The target was a thioredoxin-dependent peroxiredoxin from Panheteroptera, possibly a single domain of the full protein. Its site was a helical surface bordered by loops and the C-terminal tail, and the binder was a 112-residue nanobody, numbered sequentially rather than by an antibody scheme. Every structure and binding effect described here was predicted by computation, not measured.

Target sequence: MSIAAFHFIGCSGRAGLLMKFILPISKEASDKLHHVTKRAPHWKATAIVNGHVTKLDMNDYKGRYVVLFFYAHNFSKVDASEINRLSDRIADFRTVHTEIVACSTDSHLSHLTWAKKSRGEGGVSGVKIPLIADPTHIIARDYGVYLPEKGHCLRAHFVIDRRGVLRHVAINDPLIGRGTDELLRIVKALQFSDQVEEPLVADWTPDP

Starting nanobody, the first baseline: EVQLVESGGGLVQAGGSLRLSCVASGITLGNRPLAWYRQPPGNERDWVATIFVKELWYADSVKGRFTVSRDNAKNTLYLQMNSLEPEDTATYYCWDLDRKIWGQGTLVTVSS

The predicted pose of the binder on its target:
């Protein structure tokens, strides 16, 4: 149940000046709240996998951890750097039975072009992780990461466990690229915790 | 000074078995994610199997034939390889993901 307790501070008669508004949580805002411990929204999408157009279904990943990695748009220097780094490190994630799937609101045709463009020209040629297309914005909205005024996603990622449950969510300021080592640490921590069932301390590593 | 040393490779006929060992020195293997990879001649390294705490994961090509295990008392990771096929010919490496340390490898050749 989404219960909103909004209190308007200075609402009556004073527009915009020194006011703080507490707005009721709408159904749309509640539907956008991503909740660790809840099932991740299902998705199906056209994807570029190893340079080829195909269809992917989230259900094909059951039994494995999946990182759903939202980025802003193709051909951005920052986004290319993140995707290329994830691609270079994908073997590390797959070693611990984890897949990474990248998502933006670009069309699959844009993804295909980007996947053929050399890294020196701002491309992601040789990319080893799927690029799924969300041109209808349905996936981005279901995960609460769509920016309607900009027409693209937040820099956000979701770690979804082998049962389809959200275990970790991160949303970065658009100026801040995401770190691959920390993402891998979180995945390892969750996999370890699943087996040991004990809380893990801050900055946990498997063998500090 | 930390080392992973593989052994147990050799020449074996198709259908045969081998047991590879990877002995760690300078560190304790413990419950960290530990993996076997293999590099066929002229190819990239391919993931084979991982043990992480109690979970065991295998590449589809080796499921049912290979078994990864760990003996912490001997500080050793094992790969039991049964029903070997010529396609299993490769140099086999152990990999400590957390420390990013490879062993030097042990060659397995499966003759037809």
């Amino acid at each position: 149940m989404s219960i909103a307790a909004f209190h308007f501070i200075g609402c009556s008669g004073r527009a915009g000046l020194l006011m703080k508004f507490i707005l009721p949580i709408s159904k749309e805002a509640s539907d956008k709240l991503h909740h660790v411990t809840k099932r991740a929204p299902h998705w199906k999408a056209t994807a570029i996998v190893n340079g080829h157009v195909t269809k992917l279904d989230m259900n094909d990943y059951k039994g494995r951890y999946v990182v759903l990695f939202f980025y802003a748009h193709n051909f951005s220097k920052v986004d290319a750097s993140e995707i290329n780094r994830l691609s270079d490190r994908i073997a590390d994630f797959r070693t611990v039975h984890t897949e990474i799937v990248a998502c933006s609101t670009d069309s699959h045709l844009s993804h295909l072009t980007w996947a053929k463009k050399s890294r020196g020209e701002g491309g992601v040629s040789g990319v080893k992780i799927p690029l799924i297309a969300d041109p209808t914005h349905i996936i981005a909205r279901d995960y609460g990461v769509y920016l309607p005024e900009k027409g693209h996603c937040l820099r956000a990622h979701f770690v979804i466990d082998r049962r389809g449950v959200l275990r970790h969510v991160a949303i970065n300021d658009p100026l801040i690229g995401r770190g691959t080592d920390e993402l891998l640490r979180i995945v390892k921590a969750l996999q370890f915790s699943d087996q040991v069932e004990e809380p893990l301390v801050a900055d946990w590593t498997p063998d500090p | 000074e930390v080392q992973l040393v593989e052994s147990g490779g050799g020449l074996v006929q198709a259908g045969g078995s081998l047991r590879l060992s990877c002995v760690a020195s300078g560190i304790t293997l413990g419950n960290r994610p530990l993996a076997w990879y293999r590099q066929p001649p002229g190819n990239e390294r391919d993931w084979v199997a991982t043990i992480f705490v109690k979970e065991l994961w295998y590449a589809d090509s080796v499921k049912g034939r290979f078994t990864v295990s760990r003996d912490n008392a001997k500080n050793t990771l094992y790969l039991q390889m049964n029903s070997l096929e010529p396609e299993d010919t490769a140099t086999y490496y152990c990999w400590d993901l957390d420390r990013k340390i490879w062993g030097q490898g042990t060659l397995v050749t499966v003759s037809s």

The first candidate carried F52Y in CDR2, where the phenylalanine lay against target K188, Q191 and F192 and hydrogen bonded through its backbone to Q195. Predicted affinity was essentially unchanged, and the baseline stayed. The tyrosine kept those contacts and added a hydrogen bond to the K188 backbone, which may only have repaid the cost of taking its hydroxyl out of water.

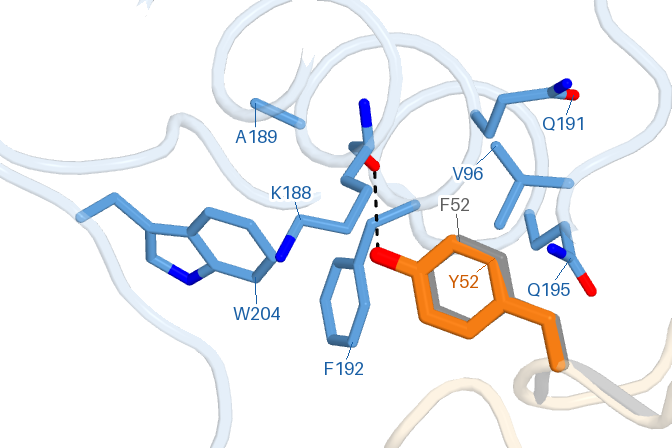
F52Y near target K188, Q191 and F192, with the old side chain gray, the new one orange and target residues blue. Throughout, dashed lines are the polar contacts of just the one model drawn; a bond that most other predictions lack is treated as absent in the text.

The next candidate combined F52Y with R32K in CDR1 and L97H in CDR3. Binder R32 had rested on target D207, and L97 on D92 and T95. Predicted affinity was higher, and all three edits entered the baseline. K32 formed a salt bridge with D207 and, like Y52, reached P206. Binder H97 hydrogen bonded to the D92 backbone and extended its packing to V96 and K188. Since F52Y alone had been neutral, the gain probably involved one or both of the other edits.

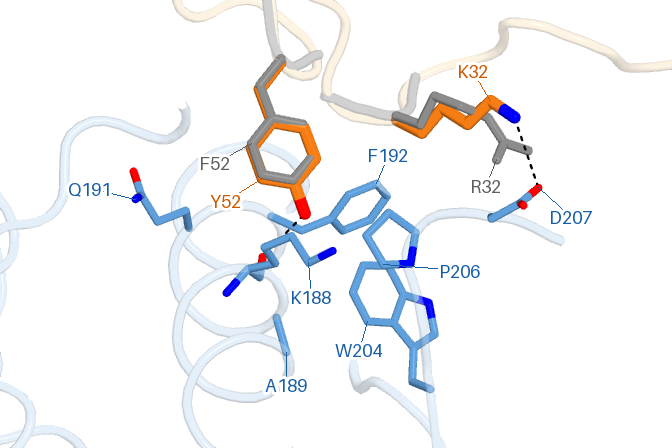
F52Y and R32K with target K188, F192, P206 and D207.

K32N and K100Y replaced two lysines, the first paired with target D207, the second paired with D92 in CDR3 but close to the positive R89. The candidate was far inferior by the score. N32 only grazed D207, while Y100 hydrogen bonded to R89 and D92. Losing both salt bridges apparently outweighed any relief from repulsion.

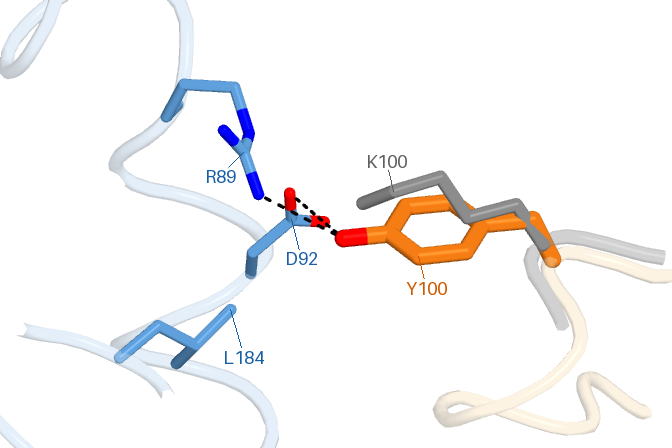
K100Y beside target R89, D92 and L184.

H97W changed the binder histidine that sat among target D92, T95, V96 and K188. The edit was computed to be strongly unfavorable. No reliable binding pose emerged, perhaps because the indole was too large for this space between helices.

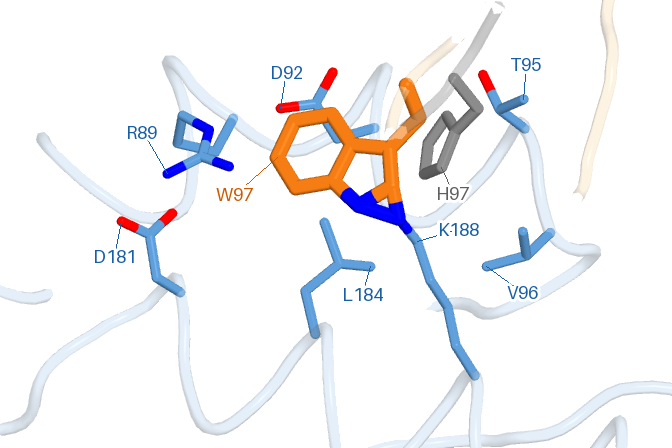
H97W among target D92, T95, V96 and K188.

In CDR2, W57F altered a tryptophan that lay across target V96, H97 and Q191. Predicted affinity fell sharply. The phenylalanine touched target H97 and R162 but lost V96 and Q191, suggesting that the smaller ring could not span the same surface.

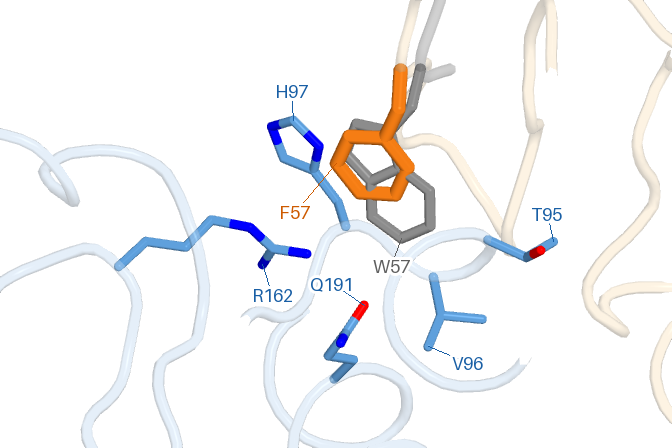
W57F with target V96, H97, R162 and Q191.

H97Y put a tyrosine in place of the binder histidine bonded to the target D92 backbone. Predicted affinity was much lower, and the complex could not be modelled with confidence. Leucine and histidine had both fitted here, so the longer aromatic side chain was plausibly too bulky, as with tryptophan.

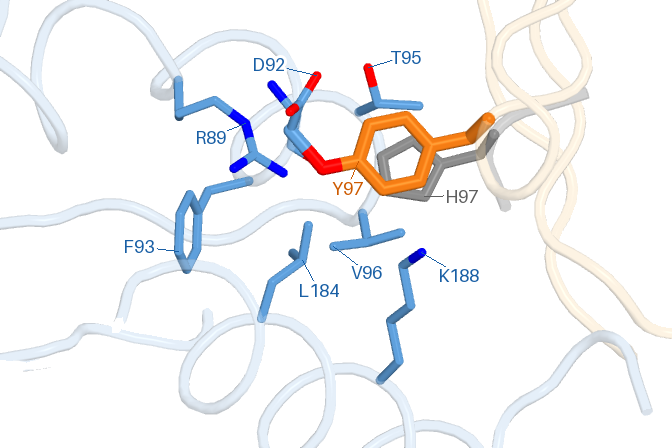
H97Y near target D92, T95, V96 and K188.

Y52D came with R99K in CDR3. Binder Y52 had covered target K188, Q191, F192 and P206, and R99 had formed a salt bridge with D207. The pair proved far inferior by the score. The nanobody adopted a different pose, with D52 meeting target R64 and H97 and K99 holding no stable contact. Removing the ring may have undone the original packing, although neither edit was tested alone.

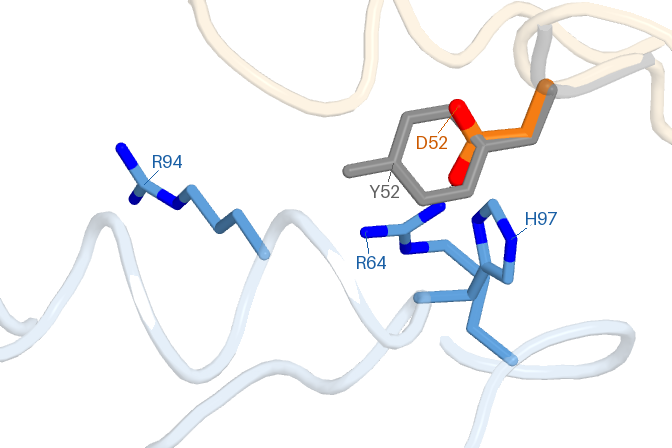
Y52D in superimposed models, with target R64, R94 and H97.

Another candidate made P33F, T50Y and Y52G together. In CDR1, P33 had touched target V96 and P206; in CDR2, T50 had hydrogen bonded to the T95 backbone and Y52 had lain along the K188 helix. The combination was computed to be highly unfavorable and gave no dependable pose. Enlarging two small residues while deleting a ring probably spoiled the fit.

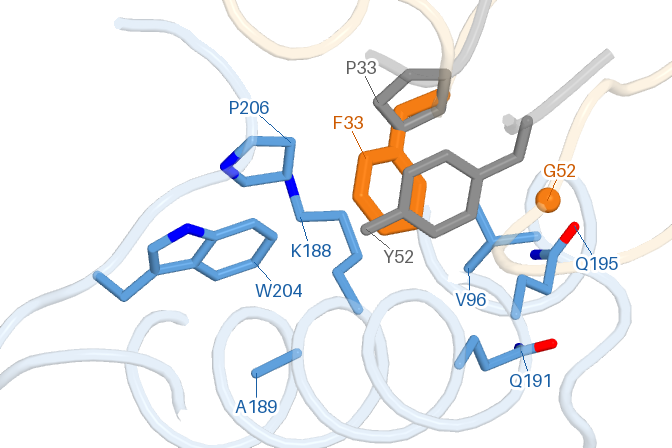
Y52G and P33F overlaid on the baseline pose, with target V96, K188, Q191 and P206.

N31K, W57R and D98S spanned all three CDRs. Binder N31 had only brushed target F192, W57 had covered V96, H97 and Q191, and D98 had paired with K188 while contacting P206 and D207. Predicted affinity dropped steeply, and the pose was uncertain. Losing the tryptophan and a salt bridge was a plausible cause, leaving the effect of N31K unknown.

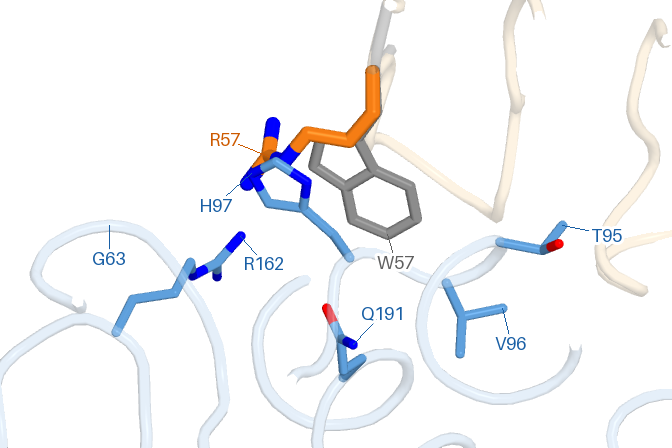
W57R overlaid on the baseline pose, near target V96, H97, R162 and Q191.

K32L and A35Q both fell in CDR1, at the lysine paired with target D207 and an alanine that scarcely reached T95. By the score, this candidate was greatly inferior. L32 still packed against P206 and D207 but could form no salt bridge. Q35 added little, and framework residues Y37 and W47 lost their hold on T95. Either the missing charge or crowding by glutamine could have been responsible.

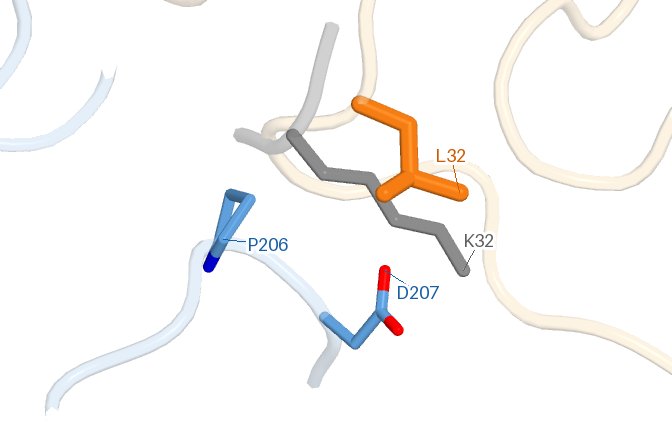
K32L beside target P206 and D207.

P33G and K54R changed the proline against target V96 and P206 and a CDR2 lysine whose backbone bonded to Q195. Predicted affinity was far lower. R54 kept that bond and added one to the Q195 backbone, and binder E44 paired with target K128. However, G33 made no steady contact and K32 lost D207, so glycine may have loosened a loop that proline had held in place.

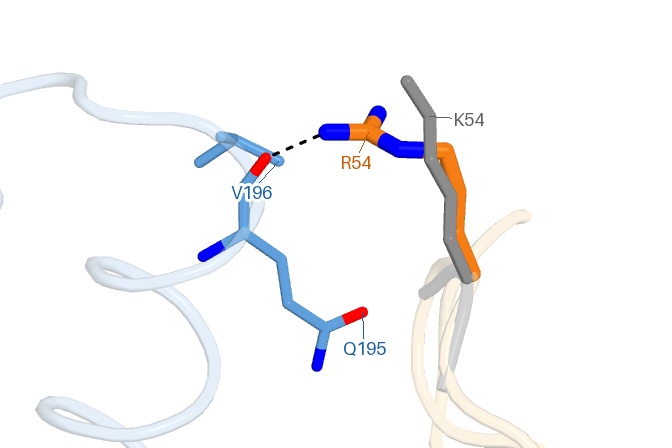
K54R next to target Q195 and V196.

The following candidate carried E55Q, W57V and H97I. In CDR2, E55 had paired with target R162 and W57 had covered V96 and Q191, while binder H97 had bonded to the D92 backbone. The set was computed to be very unfavorable, with no trustworthy pose. It removed a charge, a broad ring and a hydrogen-bonding side chain at once, so no single cause could be assigned.

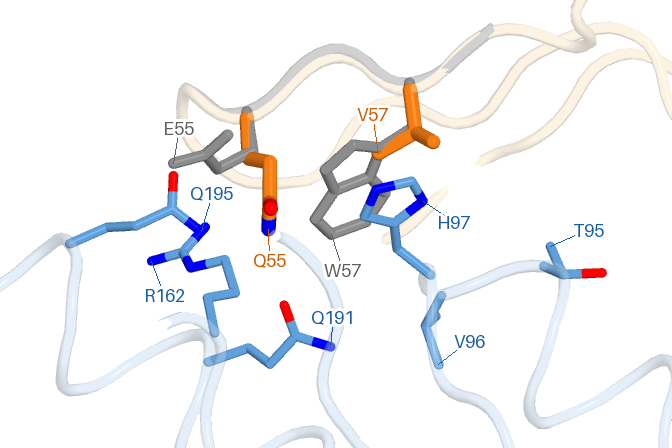
E55Q and W57V overlaid on the baseline pose, with target V96, H97, R162 and Q195.

Y52F, W57F and H97L restored two starting residues, whose replacements had bonded to the backbones of target K188 and D92, and shrank the tryptophan on V96 and Q191. The result was plainly inferior by the score. Both hydrogen bonds disappeared, and F57 again touched only target H97 and R162. The loss was smaller than with W57F alone, possibly because F52 now reached the vacated V96.

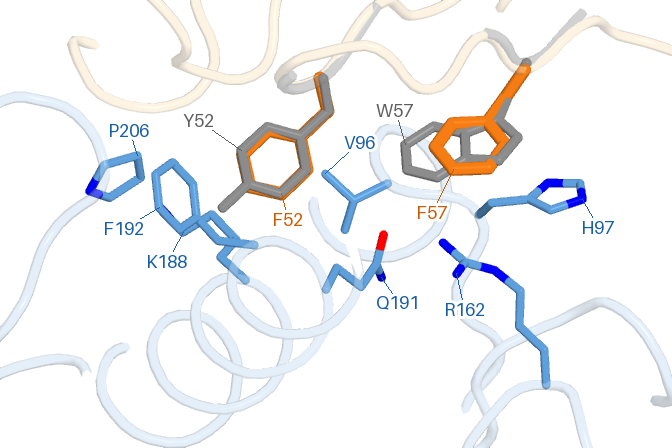
Y52F and W57F among target V96, H97, K188, Q191 and F192.

Y52D returned alongside D98Y and R99G, replacing the ring on the target's K188 helix and the CDR3 residues that formed salt bridges with K188 and D207. Predicted affinity was much lower. The pose changed: D52 again met target R64 and H97, Y98 lay on target R94 and E99, and G99 had no lasting partner. The shared move toward R64 suggested that aspartate at 52 helped draw the binder away.

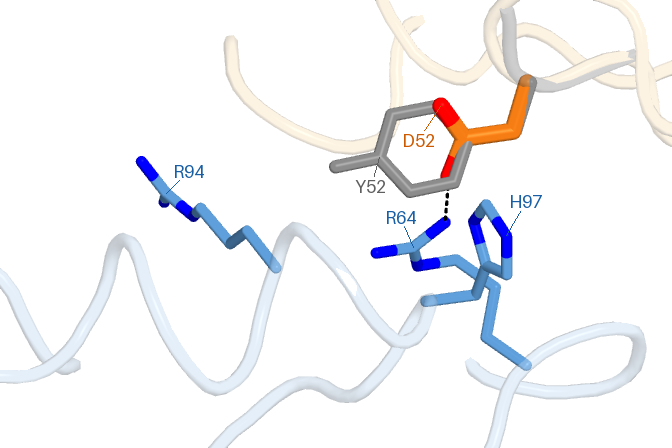
Y52D in superimposed models, beside target R64, R94 and H97.

N31R edited the CDR1 asparagine that had barely reached target F192. This was computed to be favorable, and R31 joined the baseline. The arginine packed against F192 and formed a salt bridge with E198. Its length and charge evidently suited a hydrophobic surface with an acid beyond it, even though binder D98 now sat near the like charge of target D207.

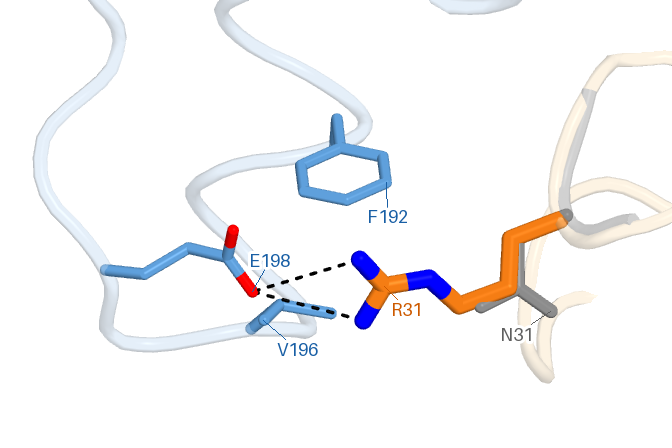
N31R with target F192, V196 and E198.

E55Y and K100R changed the glutamate that paired with target R162 and touched Q195, and the lysine between D92 and R89. The candidate was superior by the score and became the baseline. Y55 gave up the salt bridge but hydrogen bonded to R162 and D194, packed against both as well as Q191 and Q195, and kept the backbone bond to Q195. R100 reproduced the lysine's contacts. The tyrosine's wider coverage was the likelier explanation, though it was not isolated.

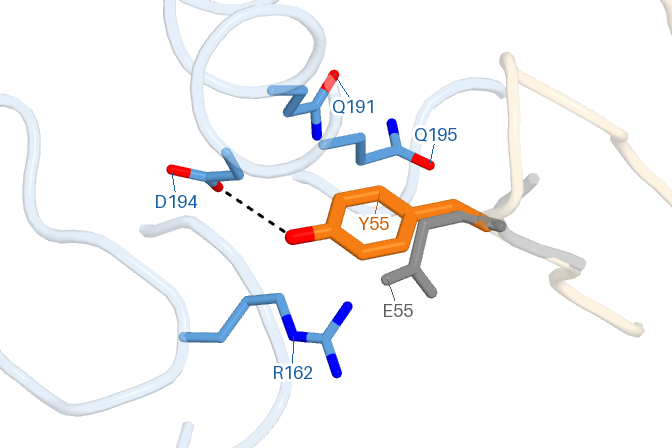
E55Y among target R162, Q191, D194 and Q195.

R31D and D98N reversed the charge facing target E198 and neutralized the one paired with K188, close to D207. Predicted affinity declined heavily. Neither new residue kept a steady contact, and binder K32 lost its salt bridge to D207. An acid near E198 and the missing partner for K188 could each have contributed.

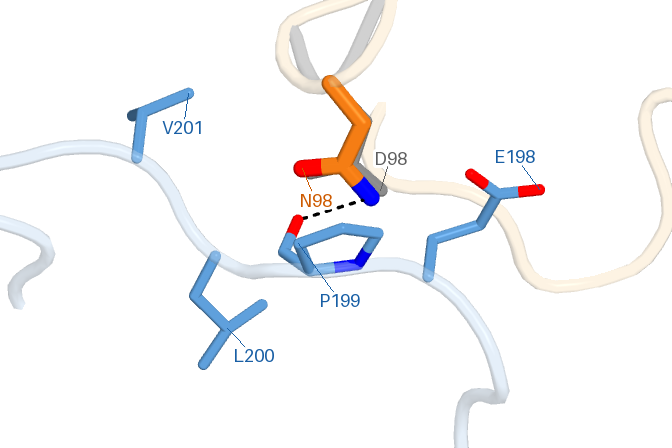
D98N in superimposed models, with target E198, P199, L200 and V201.

R31H, V53I and D98E changed the partners of target E198 and K188, along with a CDR2 valine that rested on F192, Q195 and V196. Together they were computed to be strongly unfavorable. The pose shifted, none of the new side chains held a stable contact, and binder Y52 lost F192 and Q195. Side-chain length may have mattered as well as charge, but the contacts did not reveal which edit caused the shift.

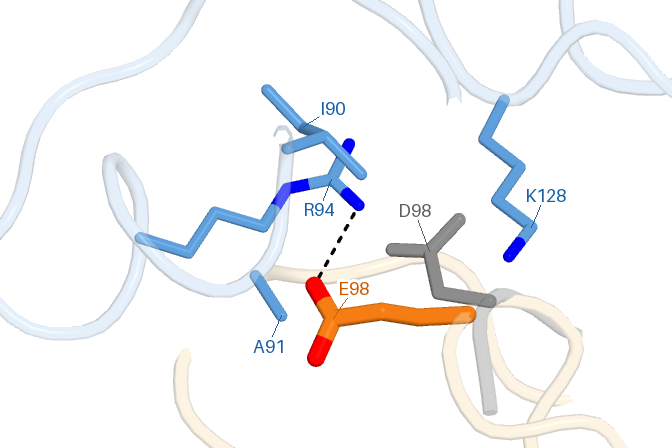
D98E in superimposed models, near target I90, A91, R94 and K128.

The best design overall carried N31R, R32K, F52Y, E55Y, L97H and K100R. It was far superior to the start by the score, and its interface was predicted with confidence.

Final sequence: EVQLVESGGGLVQAGGSLRLSCVASGITLGRKPLAWYRQPPGNERDWVATIYVKYLWYADSVKGRFTVSRDNAKNTLYLQMNSLEPEDTATYYCWDHDRRIWGQGTLVTVSS

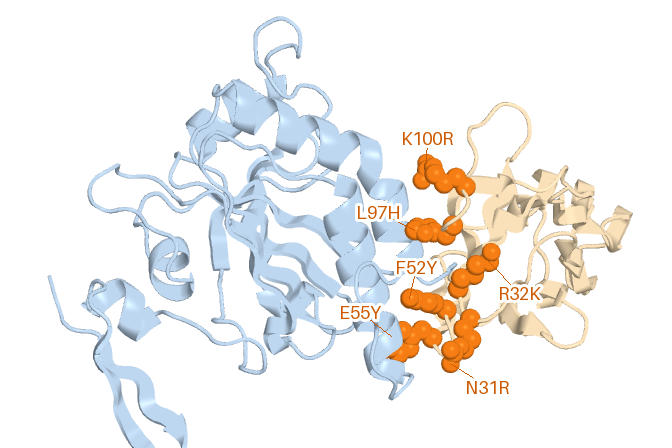
The final complex, with the target pale blue, the binder pale orange and the side chains that differ from the start as orange spheres.

For this target, the predictions favored an aromatic CDR2 surface: tyrosine or phenylalanine at binder 52 against target K188, Q191 and F192, tryptophan at 57 across V96, H97 and Q191, and probably tyrosine at 55 by R162 and D194. Backbone bonds from binder 52, 54 and 55 held target Q195, while Y37, W47 and T50 gathered around T95. Binder 97 suited a medium-sized residue, with histidine able to bond to the D92 backbone.

Around that core, the favored design matched charges: binder R31 with target E198, K32 and R99 with D207, D98 with K188, and a basic residue at 100 with D92. Single edits most directly supported arginine at 31, keeping W57, and avoiding tryptophan or tyrosine at 97. On the weaker evidence of combined edits, the predictions also argued against replacing P33 or D98, removing the ring at 52, or stripping the positive charges that faced the target's acidic tail.